# Fitting an antibody to an acidic protein surface

A glutamate sits just past the end of a strand, its negative charge facing two arginines, one from each chain of an antibody. It belongs to our target, a MoaD/ThiS family protein from Lutispora, and the binder is an antibody Fv. All structures and binding changes here are computed predictions rather than experimental observations.

Target sequence: MVKVRFFGMIRMKIKESSLEIEADSVSELLKKLPMMFAEIAPADLKNCIIYVNGTDIVKLKLYGTALKEGDEVQVFSPVAGG

Starting antibody: VH: QVQLQESGPGLVKPSETLSLTCTVSGGSIERGFYDWGWIRQPPGKGLEWIGSIDNLGSTKYNPSLKSRVTISVDTSKNQFSLKMNSMTAADTAVYYCARRTDGIRIKGVLIGVSGIQYWGQGTLVTVSS VL: QSALTQPPSVSGAPGQRVAISCTGSSANIGAGNYVHWYQQLPRTAPKLLIYGNSYRSSGVPDRFSGSQSGTSASLVITGLQPEDEADYFCQSRDYRLGARVFGTGTKVTVL

Predicted structure:
């Protein structure tokens, strides 16, 4: 399983700071989250900043970045303007 | 409850393409987070995972079979399908369609069922001239 | 083939305890991937018995239990009953293959 940590708006919507889930890629992970949590729409994830083991996916293979057991993914969403 | 039913020919000639369809009832392929898969079992032998497709069309295949397997989904008919090219006698097996769920773990606790919870009854496919 | 390895058969008398090992590698069970167990009665489809290493599927008696340690998993049947005579398969995910892999299968015989 991959450990996923949530920050910002996503964390507030899910009401969990982290979870573990199976995913072979960042793309697969982002597809699974809206299906598991009704509070999250695909659009909520569209502009998130994503790190895999501390490295921004823009420096990796973007959403095609492969994931393996024990990887940590951080999902940063902008906090919505009040 | 969710039920899966395989359909297709029971006899395929060598070198031809196997085409099987799984019809899902009691649930929707379009809804939820599930993998829809195919598994086979040669007579008297063990289980071999062939591949799967999710409700968004993303596929995963057994590397040993990948070059000749295609799995597809038709959400309007609530069906998913297997095509396997270049059949040989070694491909004679009972073919199962199945639904698999991933687990999710929150604070160390596994939430929900994971694994292959629903299986079709299986259909024997014999490859013979 | 990177199958998970199981003993071909185990046997016991009614009421006894039998254990089925499932030996994997660092790419599957040893990577922390869950082990699931399936029971297959003669000429029927497999049925999910244990999921997530140790959770019993609905309707499965508590005499069935599963565990995982290191690169291996174990299915234990206590109070063996005649209806437990079946084939048992473990299953996990192998991250190097990107595939789901089944164990080689174990026939349980009730004496």
């Amino acid at each position: 399983m991959v450990k996923v940590r949530f920050f910002g708006m996503i964390r507030m919507k899910i009401k969990e700071s982290s979870l573990e889930i199976e995913a072979d890629s960042v793309s697969e992970l982002l597809k699974k989250l809206p299906m598991m949590f009704a509070e999250i729409a695909p659009a909520d994830l569209k502009n998130c900043i994503i790190y895999v083991n501390g490295t921004d996916i823009v420096k990796l293979k973007l959403y095609g970045t492969a994931l393996k057991e024990g990887d940590e993914v951080q999902v940063f969403s902008p906090v919505a303007g009040g | 409850q969710v039920q899966l039913q395989e359909s297709g020919p029971g006899l395929v000639k060598p070198s031809e393409t196997l085409s099987l369809t799984c019809t899902v009832s009691g649930g929707s392929i379009e809804r939820g987070f599930y993998d829809w898969g195919w598994i086979r079992q040669p007579p008297g032998k063990g289980l071999e995972w062939i591949g799967s497709i999710d409700n968004l069309g993303s596929t995963k295949y057994n590397p040993s079979l990948k070059s000749r397997v295609t799995i597809s989904v038709d959400t309007s008919k609530n069906q998913f399908s297997l095509k396997m090219n270049s059949m040989t006698a070694a491909d004679t097996a009972v073919y199962y369609c199945a639904r698999r769920t991933d687990g999710i773990r929150i604070k160390g606790v596994l939430i929900g069922v994971s694994g292959i919870q629903y299986w079709g009854q299986g259909t024997l496919v014999t490859v013979s001239s | 083939q990177s199958a998970l390895t199981q003993p071909p058969s185990v046997s016991g008398a009614p009421g006894q305890r039998v254990a089925i090992s499932c030996t994997g590698s660092s790419a599957n069970i040893g990577a922390g991937n869950y082990v699931h167990w399936y029971q297959q009665l003669p000429r029927t489809a497999p049925k999910l018995l244990i999921y997530g290493n140790s959770y019993r599927s609905s309707g499965v008696p508590d005499r069935f239990s599963g565990s995982q340690s290191g690169t291996s998993a174990s299915l234990v049947i206590t109070g063996l009953q005649p209806e437990d005579e079946a084939d048992y398969f473990c299953q996990s995910r192998d991250y190097r293959l990107g595939a789901r892999v089944f164990g080689t299968g174990t026939k349980v015989t009730v004496l």

That glutamate is target E22. Antibody residues are marked heavy or light and numbered sequentially along each chain. Each variant is built on the best design so far, called the parent.

## 1. Heavy S58Q + G103Y

Heavy S58 in CDR-H2 makes no lasting contact, while heavy G103 in CDR-H3 grazes target M1, E20, I21 and E22. The pair is expected to lower affinity. The variant cannot be placed reliably, so crowding by the tyrosine is only a guess.

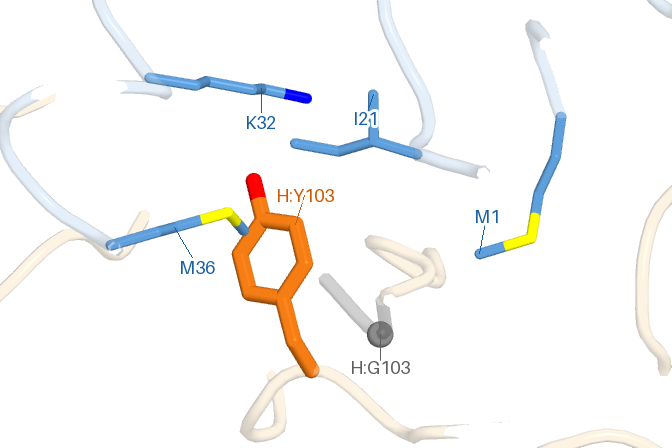
Heavy G103Y, overlaid on the parent's pose, near target M1, I21, K32 and M36, with the old side chain gray, the new orange and the target blue. Throughout, dashed lines are the polar contacts of just the one model drawn; the text counts only contacts that most of the models share.

## 2. Heavy S58I + K107R + light Y95D

Heavy S58 is idle, heavy K107 in CDR-H3 brushes target E16, and light Y95 in CDR-L3 brushes target K68. Predicted binding goes down.

Heavy I58 rests against target E28 and heavy R107 forms a salt bridge with target E16, while light D95 makes little contact. The cost may lie elsewhere: heavy I104 leaves target F37, and acidic heavy D54 approaches target E28.

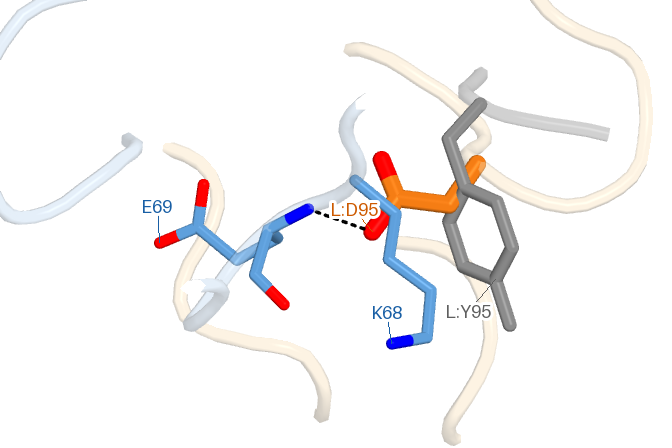
Light Y95D beside target K68 and E69.

## 3. Heavy D35Y + G57L

Neither heavy D35 in CDR-H1 nor G57 in CDR-H2 steadily touches the target. For this antibody, the pair is predicted to help binding, and it becomes the parent.

Heavy Y35 hydrogen-bonds to E28 and K32 on the target helix and leans on K32. Heavy L57 stays out of contact, so the tyrosine's longer reach is the likelier explanation, though it is not tested alone.

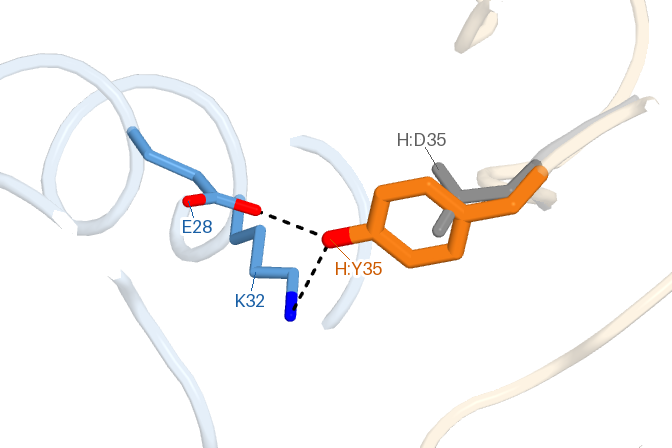
Heavy D35Y beside target E28 and K32.

## 4. Heavy K107R + light N33A + G98R

Heavy K107 skims target E16, light N33 in CDR-L1 skims target M1 and E69, and light G98 in CDR-L3 has no steady partner. Versus the parent, this variant is probably the stronger binder in the model, and it is carried forward.

Heavy R107 again bridges to target E16, light A33 settles against target E69, and light Y95 engages target K68. Light R98 remains free. Better charge pairing and a closer light-chain fit could both contribute.

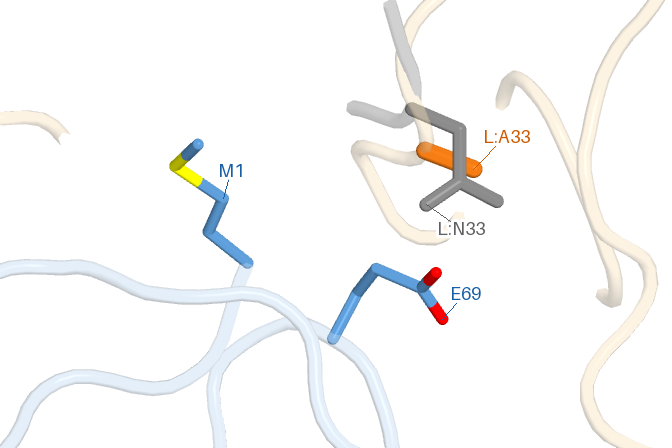
Light N33A near target M1 and E69.

## 5. Heavy S58I + D102V

Heavy S58 has no partner. Heavy D102 in CDR-H3 bridges to target K32 but also presses against the like-charged target E22. The computed verdict is roughly neutral, so the parent stays.

Heavy V102 contacts target E22 and M36, heavy G103 gains a backbone hydrogen bond to E22, and heavy I58 only grazes target E28. These gains and the relief from repulsion may offset the lost salt bridge.

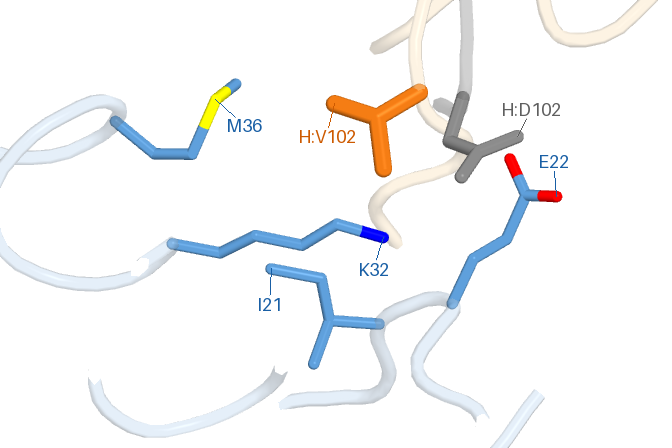
Heavy D102V among target I21, E22, K32 and M36.

## 6. Heavy R107G + light R100G

Both arginines form salt bridges, heavy R107 with target E16 and light R100, in CDR-L3, with target E22. The variant is predicted to lose a great deal of affinity.

Both bridges vanish, as does one between light R93 and target E69. Heavy G107 gains a backbone hydrogen bond with target S18, apparently poor compensation for removing two positive charges opposite an acidic surface.

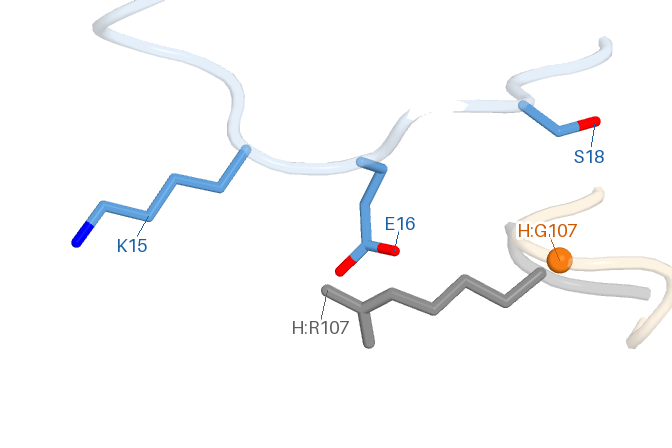
Heavy R107G near target K15, E16 and S18.

## 7. Heavy D102H + G103Y + light A31R

Heavy D102 lies between target E22 and K32, heavy G103 grazes target M1, and light A31 in CDR-L1 grazes target E69. These replacements are expected to lower affinity sharply. No dependable structure emerges, just as with the earlier G103Y variant, hinting that this spot lacks room for a ring.

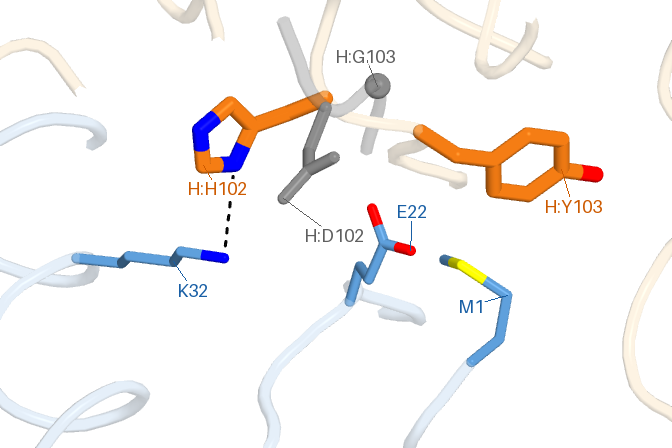
Heavy D102H + G103Y near target M1, E22 and K32.

## 8. Heavy G32V + S114H + light A31K

Heavy G32 in CDR-H1 just reaches target M35, heavy S114 in CDR-H3 is unengaged, and light A31 skims target E69. Modelled binding goes down.

The new side chains lie against target M35, E22 and E69, respectively. However, heavy I104 loses target L19, and light A33 and R93 lose their interactions with target E69. The added bulk may displace more useful contacts.

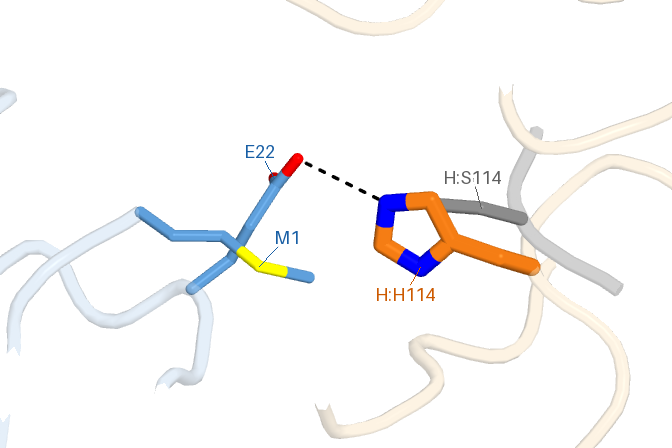
Heavy S114H near target M1 and E22.

## 9. Light G32S + Y34V

In CDR-L1, light G32 brushes target M1 and E69, and light Y34 rests on M1. For this antibody, the pair is predicted to be about binding-neutral, and the parent stays.

Light S32 keeps the same faint contacts, while light V34 gives up target M1 and grazes E22. The tyrosine's contact therefore seems dispensable.

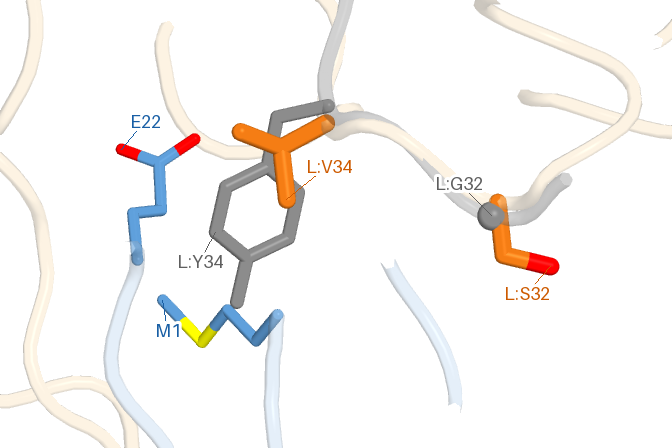
Light G32S + Y34V near target M1 and E22.

## 10. Heavy Y35N + I104Y

Heavy Y35 hydrogen-bonds to target E28, and heavy I104 in CDR-H3 covers a hydrophobic patch of target L19, M36 and F37. The variant is modelled as about as good a binder as the parent, which is retained.

Heavy N35 loses contact, heavy Y104 covers target I21, M36 and F37, and light R98 finds the backbone of target D24. Gains and losses plausibly cancel.

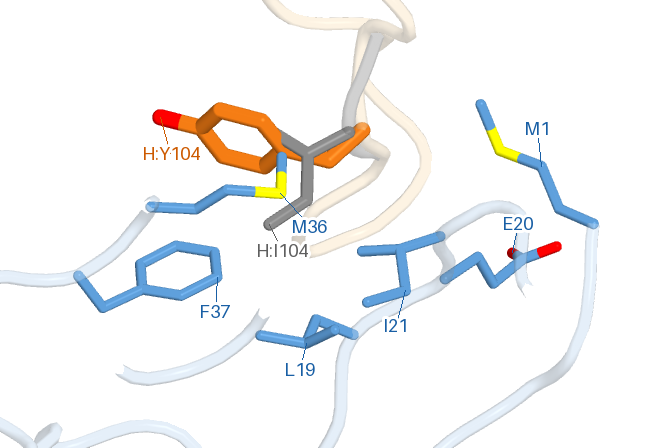
Heavy I104Y among target M1, L19, E20, I21, M36 and F37.

## 11. Heavy R105S + light A33E + R93K

Heavy R105 in CDR-H3 pairs backbones with target E20, and light A33 touches target E69. Light R93 in CDR-L3 bridges to target D24 and E69 and hydrogen-bonds to the L67 backbone. The predicted verdict is unfavorable.

Heavy S105 preserves the backbone bond, but light K93 holds only target D24, and light E33 sits near target E22 and E69. Charge repulsion and the loss of arginine's multiple bonds are both plausible causes.

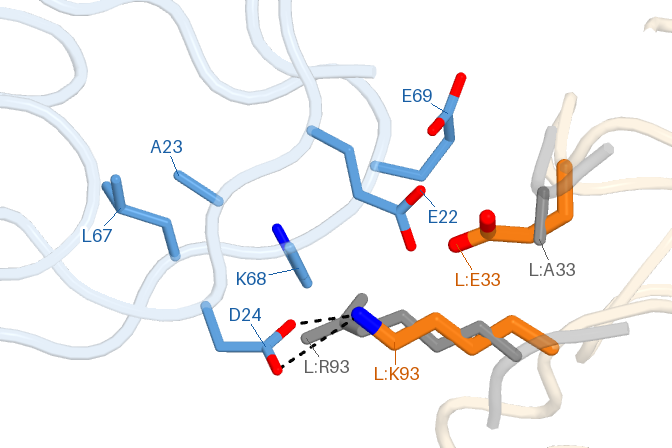
Light R93K + A33E near target E22, A23, D24, L67, K68 and E69.

## 12. Heavy G103D + light R98Y + R100E

Heavy G103 brushes target M1, light R98 is free, and light R100 bridges to target E22. The variant is expected to lose much of its affinity.

Heavy D103 meets target M1 but puts an acid beside E22, and neither new light residue engages. Heavy Y35 and K60 also lose their bonds to target E28. Trading attraction for repulsion at E22 probably contributes.

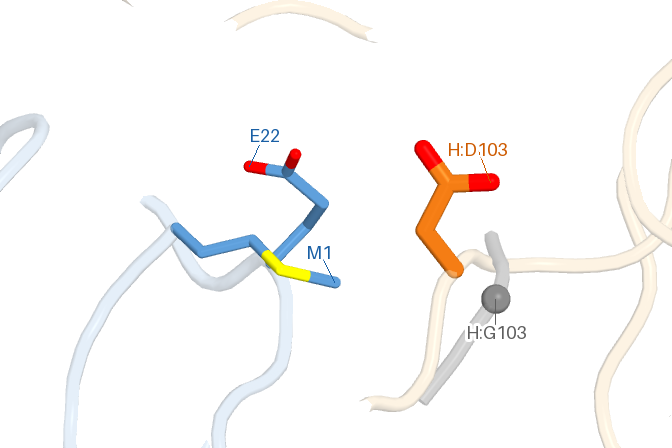
Heavy G103D beside target M1 and E22.

## 13. Heavy Y35L + K60D + I104V

Heavy Y35 bonds to target E28, heavy K60 in CDR-H2 bridges to target D24 and E28, and heavy I104 covers the hydrophobic patch. The trio is expected to lower affinity greatly. With no trustworthy structure the cause is uncertain, although a charge reversal facing two acids is a natural suspect.

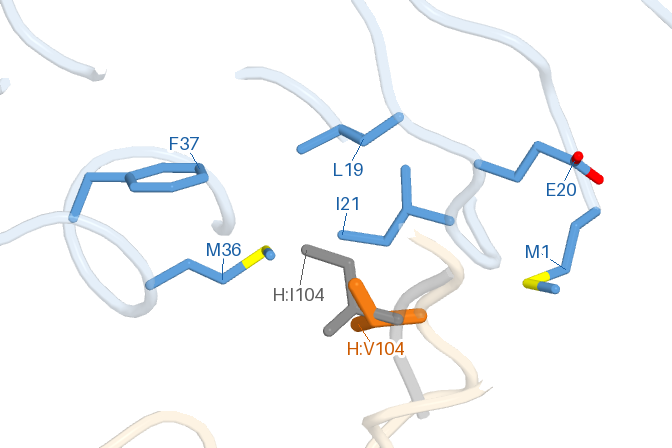
Heavy I104V with target M1, L19, E20, I21, M36 and F37.

## 14. Heavy I104R + I106K + light Y95D

Heavy I104 occupies the hydrophobic patch, nearby heavy I106 leans on target E16, and light Y95 on target K68. Computed binding goes down steeply.

Heavy K106 bridges to target E16, and light D95 bonds to the backbone of target E69. Heavy R104 touches target I21 and M36 but abandons L19 and F37. Placing charges against this oily surface may outweigh the new bonds.

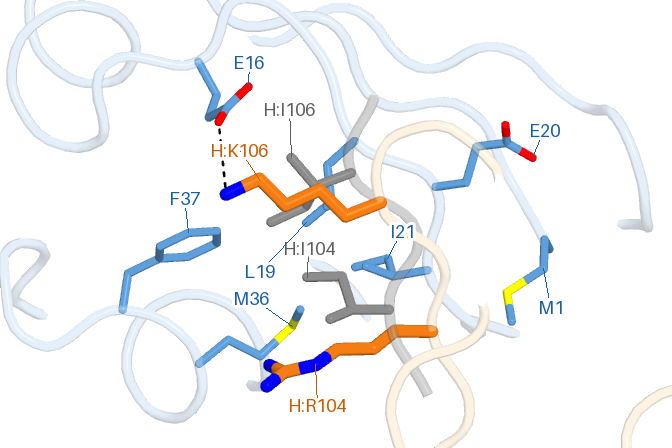
Heavy I104R + I106K among target M1, E16, L19, E20, I21, M36 and F37.

## 15. Heavy D102V + I104L + light Y95D

Heavy D102 sits between target E22 and K32, heavy I104 touches target L19, M36 and F37, and light Y95 touches target K68. The combination is predicted to help binding and becomes the parent.

Heavy L104 keeps those three partners and adds target I21. Heavy V102 nestles against target K32 and M36, heavy G103 hydrogen-bonds to target E22, and light D95 bonds to the backbone of target E69 despite their like charges. D102V and Y95D brought no improvement in earlier company, so leucine's fit, or the combination itself, may make the difference.

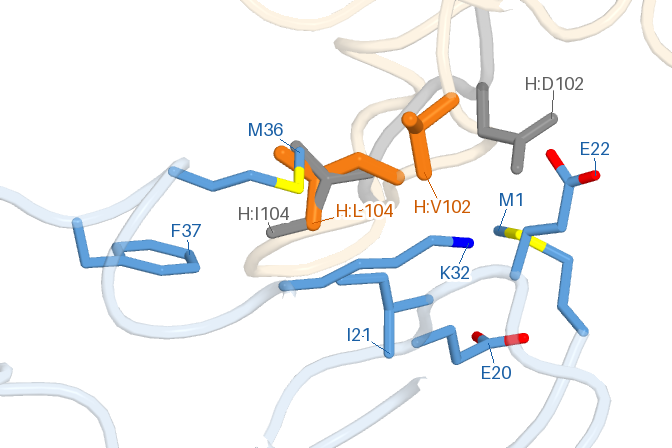
Heavy I104L + D102V among target M1, E20, I21, E22, K32, M36 and F37.

## 16. Heavy R105K + light G32Y

Heavy R105 holds target E20 through both a backbone bond and a salt bridge, while light G32 skims target E69. Versus the parent, this is predicted to be a roughly equal binder, and it is not kept.

Heavy K105 loses the bridge but keeps the backbone bond, and light Y32 hardly engages. The backbone pairing may matter more than the salt bridge here.

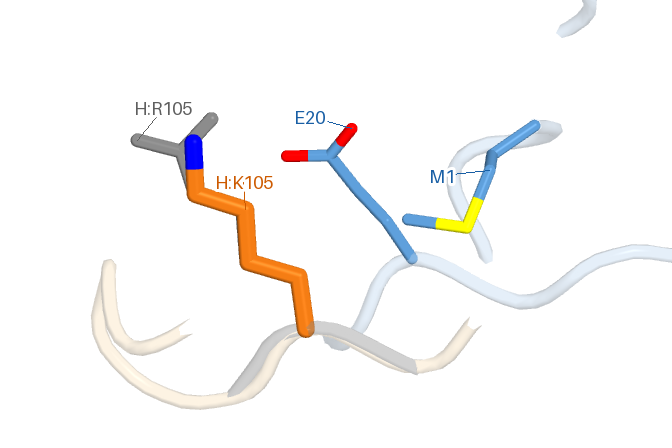
Heavy R105K near target M1 and E20.

## What the target wants

The best design is variant 15, predicted to bind far better than the start. It carries heavy D35Y + G57L + D102V + I104L + K107R and light N33A + Y95D + G98R.

Final antibody: VH: QVQLQESGPGLVKPSETLSLTCTVSGGSIERGFYYWGWIRQPPGKGLEWIGSIDNLLSTKYNPSLKSRVTISVDTSKNQFSLKMNSMTAADTAVYYCARRTVGLRIRGVLIGVSGIQYWGQGTLVTVSS VL: QSALTQPPSVSGAPGQRVAISCTGSSANIGAGAYVHWYQQLPRTAPKLLIYGNSYRSSGVPDRFSGSQSGTSASLVITGLQPEDEADYFCQSRDDRLRARVFGTGTKVTVL

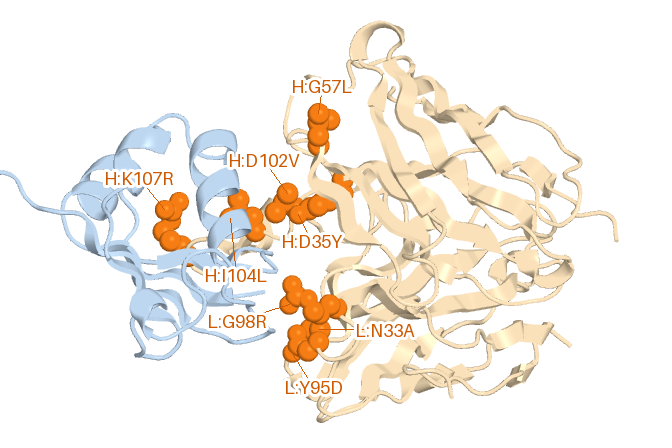
The final complex, with the target pale blue, the antibody pale orange and side chains that differ from the start as orange spheres.

Because every variant combines replacements, preferences at single positions are inferences. The predictions favor a hydrophobic center in CDR-H3: leucine at heavy 104 against target L19, I21, M36 and F37, with valine at heavy 102. They also favor glycine at heavy 103, whose backbone, like that of heavy 105, bonds along the target's E20 to E22 stretch.

Around that center, they favor positive side chains facing target acids: heavy R107 for E16, heavy K60 for D24 and E28, light R93 for D24, and an arginine for E22, supplied by heavy R100 in the final design and by light R100 in earlier parents. On the target helix, heavy F33 and L56 provide nonpolar contact and heavy Y35 adds hydrogen bonds, while the small light A33 fits against target E69.

The predictions argue against bulk or charge at heavy 103, charge on the hydrophobic patch, and removing or reversing the positive charges at heavy 60, heavy 107 and light 100.